Engineer: What is the target here, and what are we starting from?

Analyst: The target is a PfkB family carbohydrate kinase from Bacillota, a family whose members phosphorylate sugars and related molecules. The chain shown may be only one domain of it. The binder is a nanobody, a single antibody domain that usually makes contact through three loops, CDR1 to CDR3. Every structure and every binding outcome we discuss is computed, and none has been measured.

Engineer: These are the two chains, each numbered sequentially from its first residue, not by an antibody scheme.
Target sequence: MYYTITLNPAVDMLTKASNFSLGKLNRTQEAKYVVGGKGINISILLNNIGEKTKALGFVAGFTGYFIKSELDKLDIEHDFVETLGTTRINMKLTTDTETEINGQSSDVNSENISEFFEKLDVLTTEDVVFLSGNVIAGMEL
Starting nanobody: QVQLVESGGGLVQAGGSLRLSCAASGSDLSKNIVGWYRQAPGKQRELVAAILSRRRRIYADSVKGRFTLSRDNAKNTVYLQMNSLKPEDTAVYYCNVKLLDDYWGQGTQVTVSS

This is the structural model for those sequences.
Amino acid sequence: MYYTITLNPAVDMLTKASNFSLGKLNRTQEAKYVVGGKGINISILLNNIGEKTKALGFVAGFTGYFIKSELDKLDIEHDFVETLGTTRINMKLTTDTETEINGQSSDVNSENISEFFEKLDVLTTEDVVFLSGNVIAGMEL
Amino acid sequence: QVQLVESGGGLVQAGGSLRLSCAASGSDLSKNIVGWYRQAPGKQRELVAAILSRRRRIYADSVKGRFTLSRDNAKNTVYLQMNSLKPEDTAVYYCNVKLLDDYWGQGTQVTVSS
Repeated sequence: MYYTITLNPAVDMLTKASNFSLGKLNRTQEAKYVVGGKGINISILLNNIGEKTKALGFVAGFTGYFIKSELDKLDIEHDFVETLGTTRINMKLTTDTETEINGQSSDVNSENISEFFEKLDVLTTEDVVFLSGNVIAGMEL
Repeated sequence: QVQLVESGGGLVQAGGSLRLSCAASGSDLSKNIVGWYRQAPGKQRELVAAILSRRRRIYADSVKGRFTLSRDNAKNTVYLQMNSLKPEDTAVYYCNVKLLDDYWGQGTQVTVSS
């Protein structure tokens, strides 16, 4: 089974503005919100080619719920650890150039870490793991 | 401040062994995913092995059965025992932590001669 690990997911806010002016009110076109994170993007790719996958990692708050809801719409299994706070939003603003404004990652505590490691304990030598976009196969005890 | 210091690299003949160490300060290795990566000249950096949890370790197919991870929590240090070394194992080896931190060491050179 394919597992993907996204330690620091995000909701990407993609938006456009013409005539952007620093320090002034700017108005954007309607924003598009998409799930961000290398591991989650791999889950989506694997699902598109018919492979069974499960997404692991940390999510929090309303943006965390958005991530889970979007994966549910795609029928992608997930088992995220819920943390305090709010999963970050990363803005990509397109004008005549591109500007990225990344939110700060939520903190994880010792209980969150322990819960996450327990979820990793179910992995076997039959599983394939993606960590930070790298393919890792096999597990040893 | 997180610091990762790799050591134990060097020159060894094919079939030989080396043990790499990654000693950490400012980061608790037991609360992070700890990985060893390598980069050969002209190649992309690739994952070699990682400690995913207390009991779960993973290895690239090219090193399974030859390389072994271990951890000494008292010394906040992770080791990579590399046995049956081959010339294709020649690379700079980097220690990495992920989870609470995202930090790389400076790397240690491993050179395996024919």

Engineer: Where on the target does the nanobody sit?

Analyst: The modelled site is mostly greasy. Target helices supply I113, F116, F117, L120 and D121, strands supply I5, F58, V129, L131, N134, I136 and A137, and loops supply L7, L123, G138, M139 and E140. The acidic D121 and E140 are the main charged features. In the starting nanobody, CDR1 places K31 by S110 and I113, and I33 on L7 and L131. Framework residue L47 packs on I136. In CDR2, S53 meets F117 and D121, R56 meets D121, and I58 covers I136 and M139. In CDR3, L99 and L100 lie among L7, F58, V108, I113 and F117.

Engineer: The first round combines K31Y in CDR1 with L52H and Y59L in CDR2. How does its affinity for the target compare with the starting design's?

Analyst: Much lower, by prediction. In the start, K31 hydrogen-bonds to S110 and packs on I113, L52 lies lightly against F117, L120, L123 and L131, and Y59 grazes E140. With all three mutations, the model finds no dependable placement for the new side chains. Polar histidine may suit L52's greasy surroundings poorly, but the round can't separate the three. The start remains the best design so far.

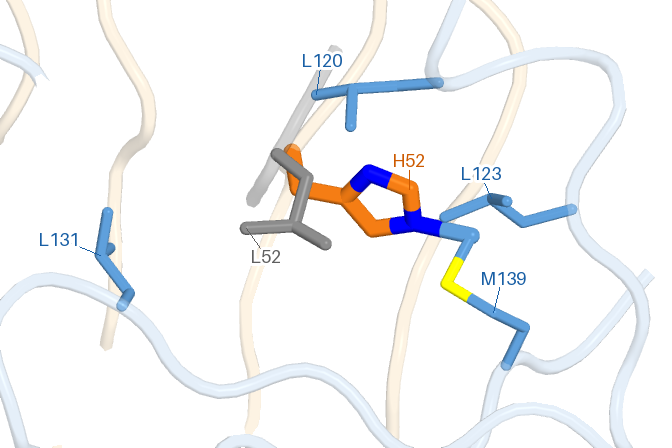
Close-up of L52H, with the old side chain in gray, the new one in orange, and target residues L120, L123, L131 and M139 in blue. These views use one predicted model apiece and draw its polar contacts as dashes; the discussion ignores those that don't recur across predictions.

Engineer: Now I58G on its own. It strips the side chain from a CDR2 residue that packs on I136 and M139. Does the variant lose affinity?

Analyst: No, it is predicted to gain affinity, and by a large margin. G58 keeps only light contact with I136, A137, G138 and M139, and the hydrogen bond from S53 to D121 disappears. Nearby, though, L47 now packs on L131 and N134 as well, and its backbone hydrogen-bonds to N134. A plausible reading is that I58 was too bulky, and that removing it lets the neighbouring framework settle closer. G58 is carried forward in the new best design so far.

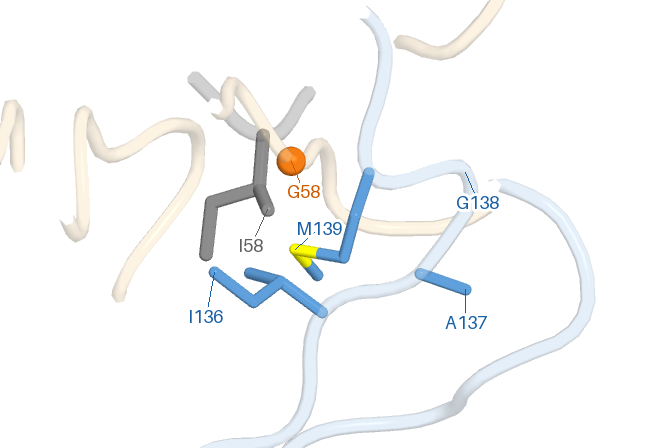
Close-up of I58G, with target residues I136, A137, G138 and M139.

Engineer: Next, L52N alone, on the design with G58. L52 now packs on V129, I136 and M139. How is the favourability of binding affected?

Analyst: It goes down sharply in the predictions. The leucine has three greasy target neighbours, and with asparagine the model no longer gives a placement worth trusting. The likely reason is polarity, since asparagine is a poor partner for a hydrophobic patch. The mutation is dropped.

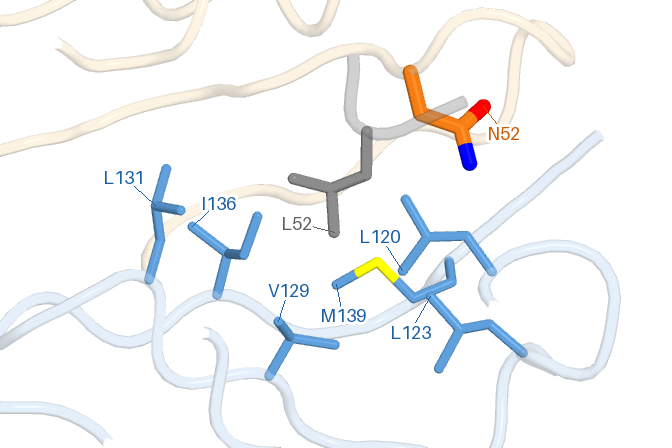
Close-up of L52N, the variant laid onto the earlier design's pose, with target residues L120, L123, V129, L131, I136 and M139.

Engineer: Then keep the position hydrophobic but make it larger, with L52W. What consequence does that have for binding?

Analyst: Binding is expected to become much weaker. W52 does find partners, packing on L120, L123 and V129, but it gives up I136 and M139. R56 also loses its hydrogen bond to the backbone of M139 and its packing on M139 and L141. Tryptophan is probably too large for the space leucine fills, so being hydrophobic isn't enough here. L52 stays.

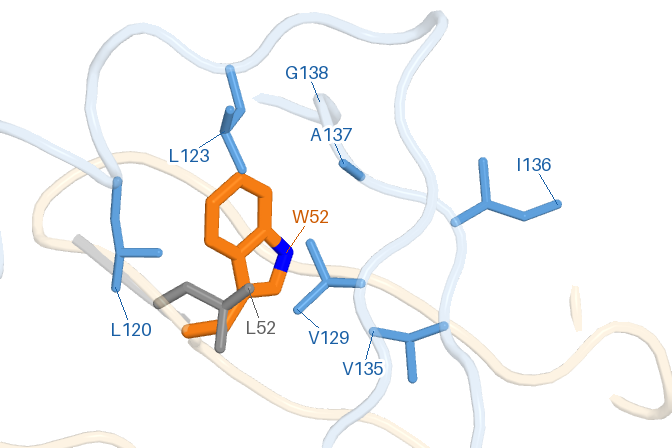
Close-up of L52W, with target residues L120, L123, V129, V135, I136, A137 and G138.

Engineer: Y59A, alone, cuts a large aromatic side chain in CDR2 down to a methyl group. Tighter, looser or the same?

Analyst: About the same, by prediction. Y59 holds the target through a hydrogen bond between its own backbone and that of A137, and A59 makes the same bond. S53 also regains a hydrogen bond to D121, and R55 packs on D121, with no clear overall benefit. The side chain seems to matter little here because the backbone does the work. The best design so far keeps Y59.

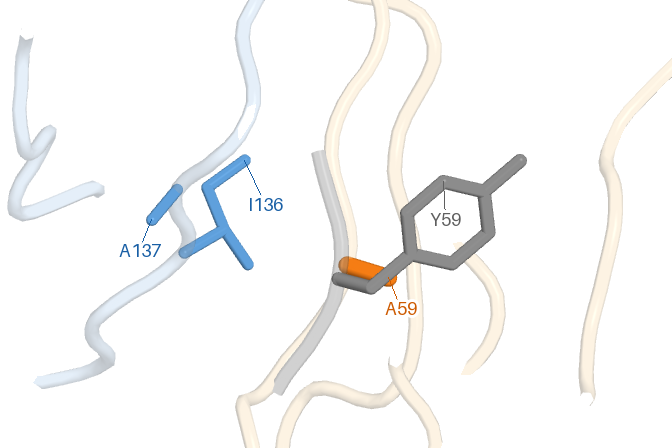
Close-up of Y59A, with target residues I136 and A137.

Engineer: Three CDR2 mutations together next: S53A, G58T and Y59F. How does the affinity compare with that of the best design so far?

Analyst: It is predicted to be far lower. Beforehand, S53 packs on L120, G58 lies lightly along I136 to M139, and Y59 makes its backbone bond to A137. Afterwards, none of the three has a reliable modelled position. Threonine puts bulk back where glycine sits, which is a reasonable suspect, but the combination doesn't isolate it. Nothing is carried forward.

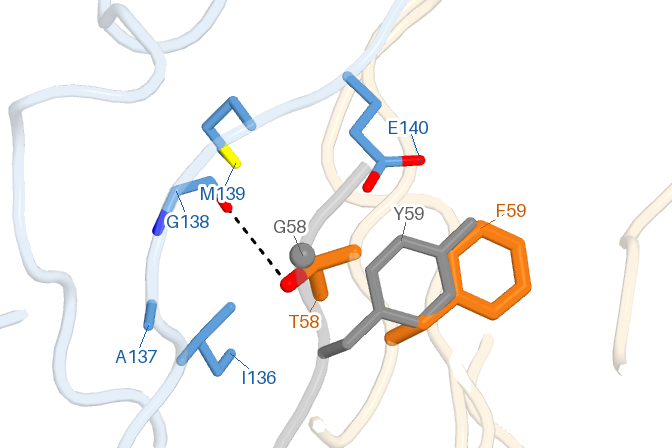
Close-up of G58T and Y59F, with target residues I136, A137, G138, M139 and E140.

Engineer: L52H returns in this round, with S53W and Y59R. Does the variant lose affinity?

Analyst: Yes, a great deal of affinity is lost in the predictions. L52 gives up a greasy setting of V129, I136 and M139, S53 its packing on L120, and Y59 its backbone bond to A137, with no well-defined arrangement in their place. Histidine's polarity could again be a problem, yet the large tryptophan and the charged arginine arrive with it, so the blame can't be assigned. The best design so far is unchanged.

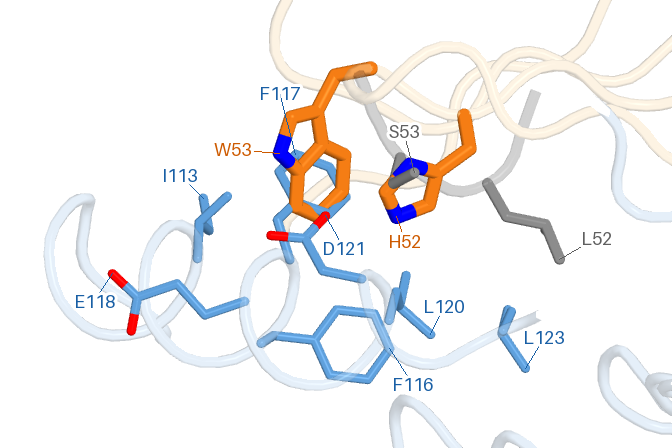
Close-up of L52H and S53W, the variant laid onto the earlier design's pose, with target residues I113, F116, F117, E118, L120, D121 and L123.

Engineer: Y59F alone removes only the tyrosine's hydroxyl. What happens to the favourability of binding?

Analyst: It is essentially unaffected, as modelled. F59 keeps the backbone-to-backbone hydrogen bond with A137. S53 gains a hydrogen bond to D121 and R56 packs on D121, but the prediction shows no real improvement. This fits the alanine result: the contact that persists doesn't depend on the side chain. Y59 remains.

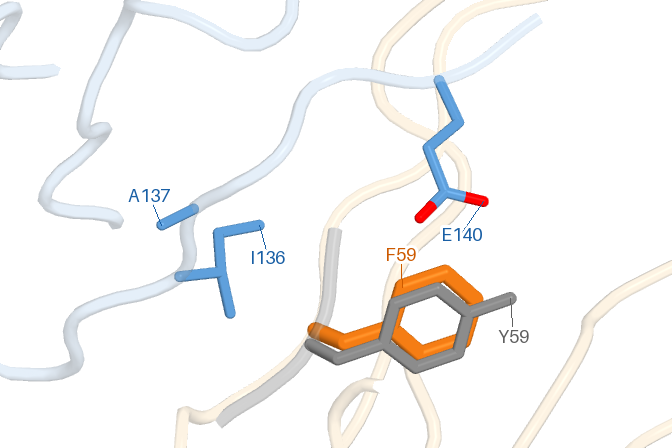
Close-up of Y59F, with target residues I136, A137 and E140.

Engineer: G58A adds a single methyl group at the CDR2 glycine. What does that do to binding?

Analyst: It makes binding much weaker, according to the predictions. G58 lightly touches I136, A137, G138 and M139, while A58 touches only M139. L52 loses its packing on I136, S53 its packing on L120, and R56 its hydrogen bond to the backbone of M139. New contacts from S53, R55 and R56 to D121 don't make up for this. Since alanine is the only change, even one methyl appears to be too much here. Glycine stays.

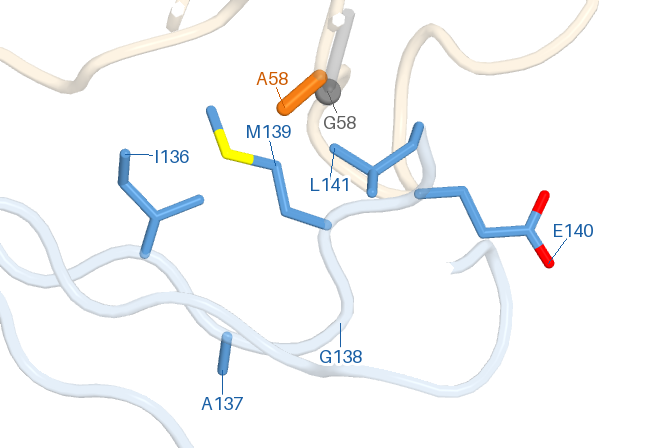
Close-up of G58A, with target residues I136, A137, G138, M139, E140 and L141.

Engineer: R54P, alone. R54 is in CDR2 and has no steady contact with the target. Give a verdict: tighter, looser or the same?

Analyst: Tighter, by prediction. P54 packs on F117, where the arginine held nothing consistently. K31 regains its hydrogen bond to S110, and R56 moves from M139 to the backbone of L120 and to D121. L52 loses its packing on M139. A nonpolar proline beside an aromatic phenylalanine is a sensible match, which may explain part of the gain. P54 joins G58 in the new best design so far.

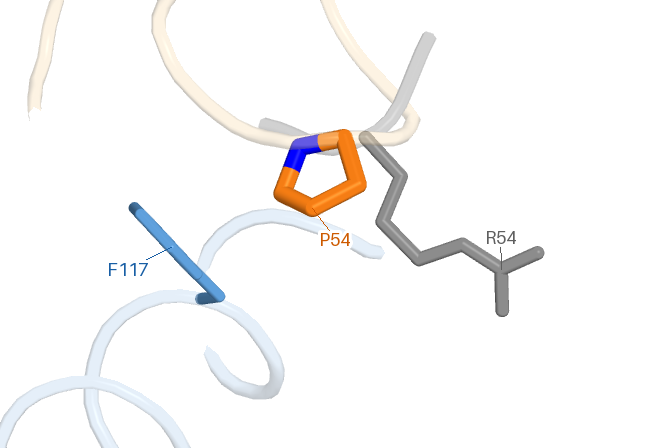
Close-up of R54P, with target residue F117.

Engineer: The next round spans three loops: K31V in CDR1, R56W in CDR2 and L99W in CDR3. How does its affinity compare?

Analyst: Lower, as predicted. V31 loses the bond to S110 and only brushes I113 and F117. R56 had hydrogen-bonded to the backbone of L120, D121 and L123. W56 keeps only the L120 bond, although it packs widely, from L120 to L141. W99 holds L99's neighbours and adds L7. More contact surface clearly doesn't guarantee a better prediction. The lost hydrogen bonds may contribute, but the three mutations remain entangled. All are dropped.

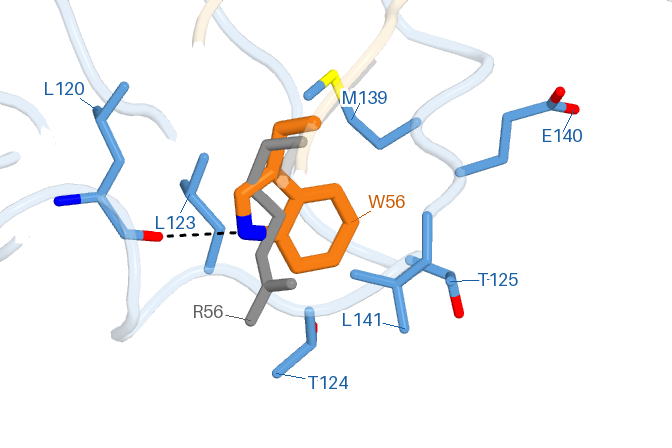
Close-up of R56W, with target residues L120, L123, T124, T125, M139, E140 and L141.

Engineer: P54R, G58M and L99F come together now. Does this variant lose affinity?

Analyst: Yes, and the predicted loss is large. P54 gives up its packing on F117, though R54 forms a salt bridge with D121. M58 has no lasting target contact, and F99 keeps its greasy partners while adding L7. The whole binder also shifts, and L47 loses L131. Bulk at position 58 is a likely contributor, given the alanine result, but this round doesn't prove it. P54, G58 and L99 all stay.

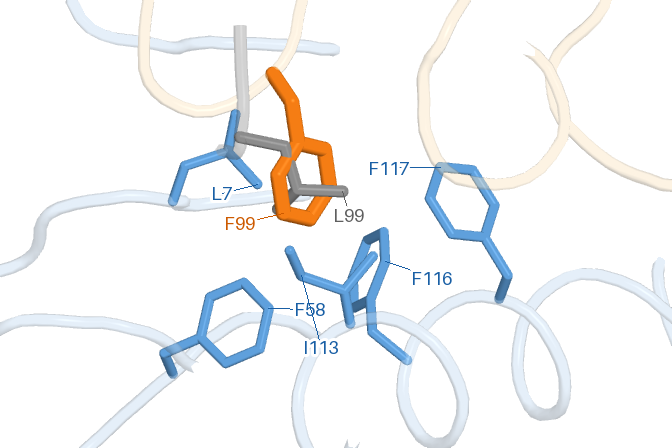
Close-up of L99F, with target residues L7, F58, I113, F116 and F117.

Engineer: N32Y, alone, in CDR1. N32 only grazes F117. How does the mutation affect favourability?

Analyst: It drops steeply in the predictions. Y32 has no stable contact with the target, and the binder is modelled in a different pose altogether. The old contact is too slight to account for such a large effect, and the contacts don't show what drives the change. N32 is retained.

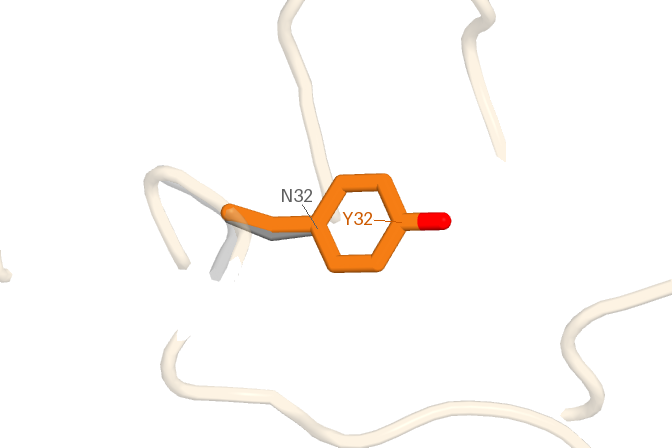
Close-up of N32Y, the old binder laid onto the new pose, with no target residue close enough to be drawn.

Engineer: Then N32S in CDR1, with R55K and G58S in CDR2. What is the consequence for binding?

Analyst: Much weaker binding is expected. S32 still touches F117 lightly. R55 makes a salt bridge with D121, while K55 only packs on it. S58 gains packing on I136 and a hydrogen bond to the backbone of G138, but L47 loses its backbone bond to N134 and R56 its bond to the backbone of L120. The extra contacts at position 58 evidently don't rescue the design, though no single mutation can be held responsible. The best design so far stands.

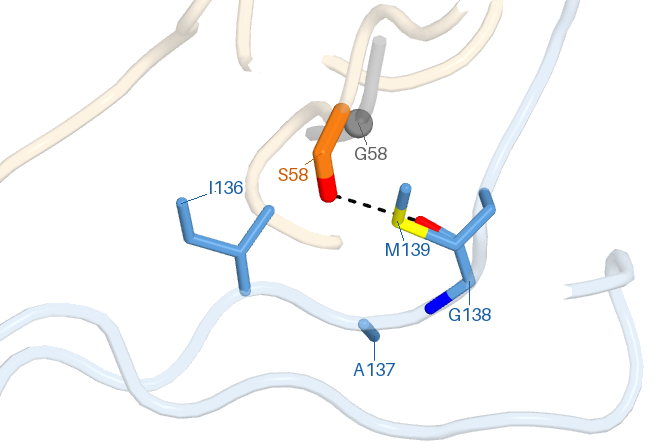
Close-up of G58S, with target residues I136, A137, G138 and M139.

Engineer: I33V, R55A and G58D form the next set. Tighter, looser or the same?

Analyst: Looser by a wide margin, in the predictions. I33 packs on L7 and L131, R55 has its salt bridge with D121, and G58 lightly touches the stretch from I136 to M139. With the mutations, the model can't place any of these positions with assurance. Alanine has no charge to pair with D121, which is one plausible cost among three. None is kept.

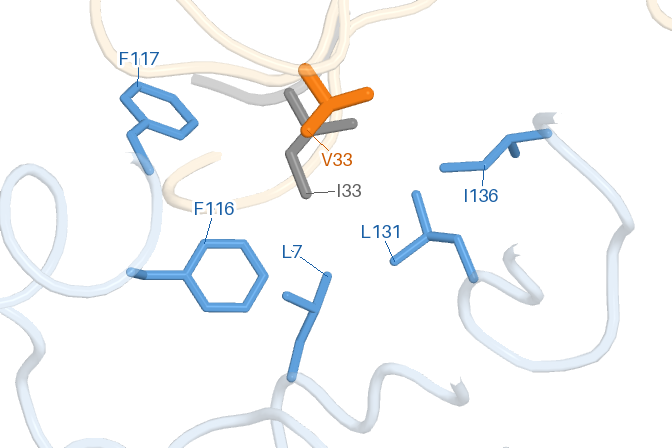
Close-up of I33V, with target residues L7, F116, F117, L131 and I136.

Engineer: S30G and K31L in CDR1, with K98R in CDR3. How does the affinity compare?

Analyst: Higher, by prediction. G30 grazes F117 just as S30 did. L31 trades K31's hydrogen bond to S110 for packing on I113. R98 preserves both the positive charge and the packing on L7. Elsewhere, R56 adds packing on L120 and L99 adds L7. Leucine against isoleucine is a good hydrophobic match, but the gain belongs to the set. All three mutations enter the new best design so far.

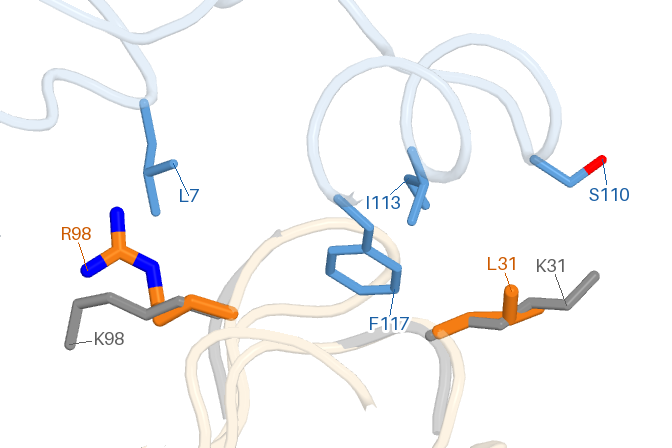
Close-up of K31L and K98R, with target residues L7, S110, I113 and F117.

Engineer: R56L and R57I in CDR2, with L99V in CDR3. Does the variant lose affinity?

Analyst: Yes, the predicted loss is large. R56 hydrogen-bonds to the backbone of L120, D121 and L123, and L56 replaces all of that with packing on L123 and M139. I57 keeps the backbone bond to E140 but not the packing. V99 packs on V108 and I113, giving up L7, F58, F116 and F117. Leucine's side chain can't hydrogen-bond, and valine is smaller than leucine, so both changes could hurt. Their shares are unknown, and all three are rejected.

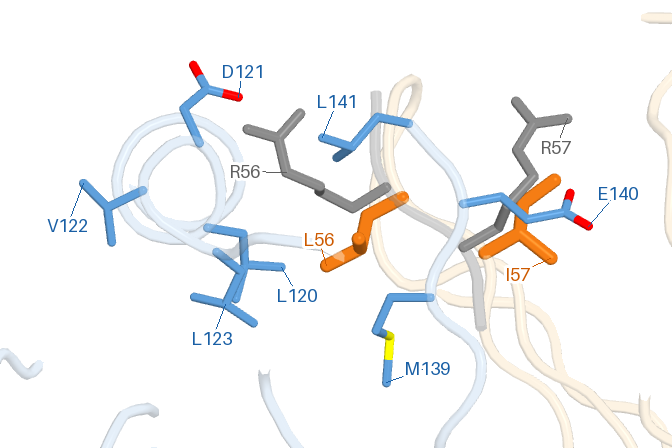
Close-up of R56L and R57I, with target residues L120, D121, V122, L123, M139, E140 and L141.

Engineer: L52H once more, this time alone. L52 now packs on I5, V129 and I136. What happens to favourability?

Analyst: It falls heavily, as computed. The leucine packs against hydrophobic target residues, and the model finds no firm position for the histidine. With nothing else changed, the predicted loss can be put down to this substitution, and polarity in a greasy setting is the likely reason. L52 stays.

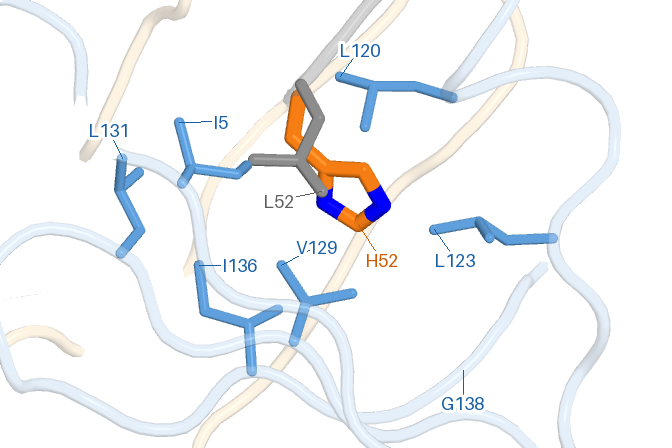
Close-up of L52H, with target residues I5, L120, L123, V129, L131, I136 and G138.

Engineer: So which design comes out on top?

Analyst: The one carrying S30G, K31L, R54P, I58G and K98R. It is predicted to bind far better than the start, though whether it really binds is unknown.
Final nanobody: QVQLVESGGGLVQAGGSLRLSCAASGSDLGLNIVGWYRQAPGKQRELVAAILSPRRRGYADSVKGRFTLSRDNAKNTVYLQMNSLKPEDTAVYYCNVRLLDDYWGQGTQVTVSS

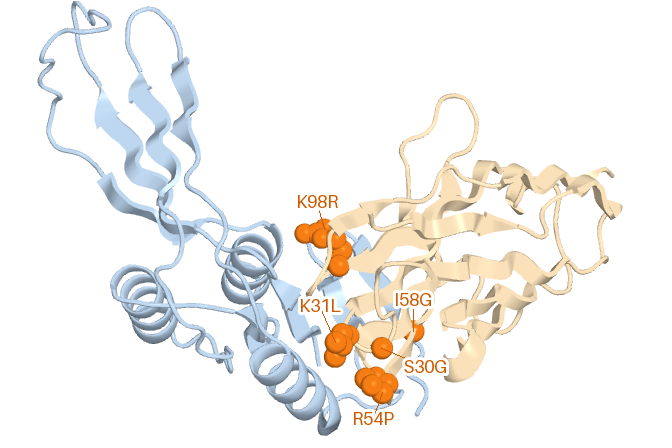
The whole final complex, with the target in pale blue, the binder in pale orange, and the side chains that differ from the start as orange spheres.

Engineer: What does this target want from a binder, then?

Analyst: The predictions favor a greasy core with polar contacts at its edge. Binder position 52 has the clearest demand: a leucine-sized hydrophobic side chain facing I5, V129 and I136. Histidine, asparagine and tryptophan are each predicted to fail there alone. Position 58 favors glycine. Isoleucine and alanine both come out clearly worse in isolation, and every larger residue tried in a combination also falls short. Proline at 54 suits F117.

Engineer: And the rest of the interface?

Analyst: Some of it is less certain. L99 packs among L7, F58, I113, F116 and F117, and the designs with tryptophan, phenylalanine or valine there are all predicted to do worse, but always alongside other mutations. The same caution applies to arginines 55 and 56, which serve D121 and the nearby backbone, and to leucine at 31, which packs on I113. I33 and L47 add hydrophobic cover over L7, L131 and I136. At 59 the side chain is fairly free, since alanine and phenylalanine alone change little and the backbone bond to A137 persists. N32 is best left alone, as tyrosine there upsets the whole modelled pose. Above all, the predictions favor avoiding polar groups at 52 and added bulk at 58, and they give no reason to assume that more contacts bring a better predicted affinity.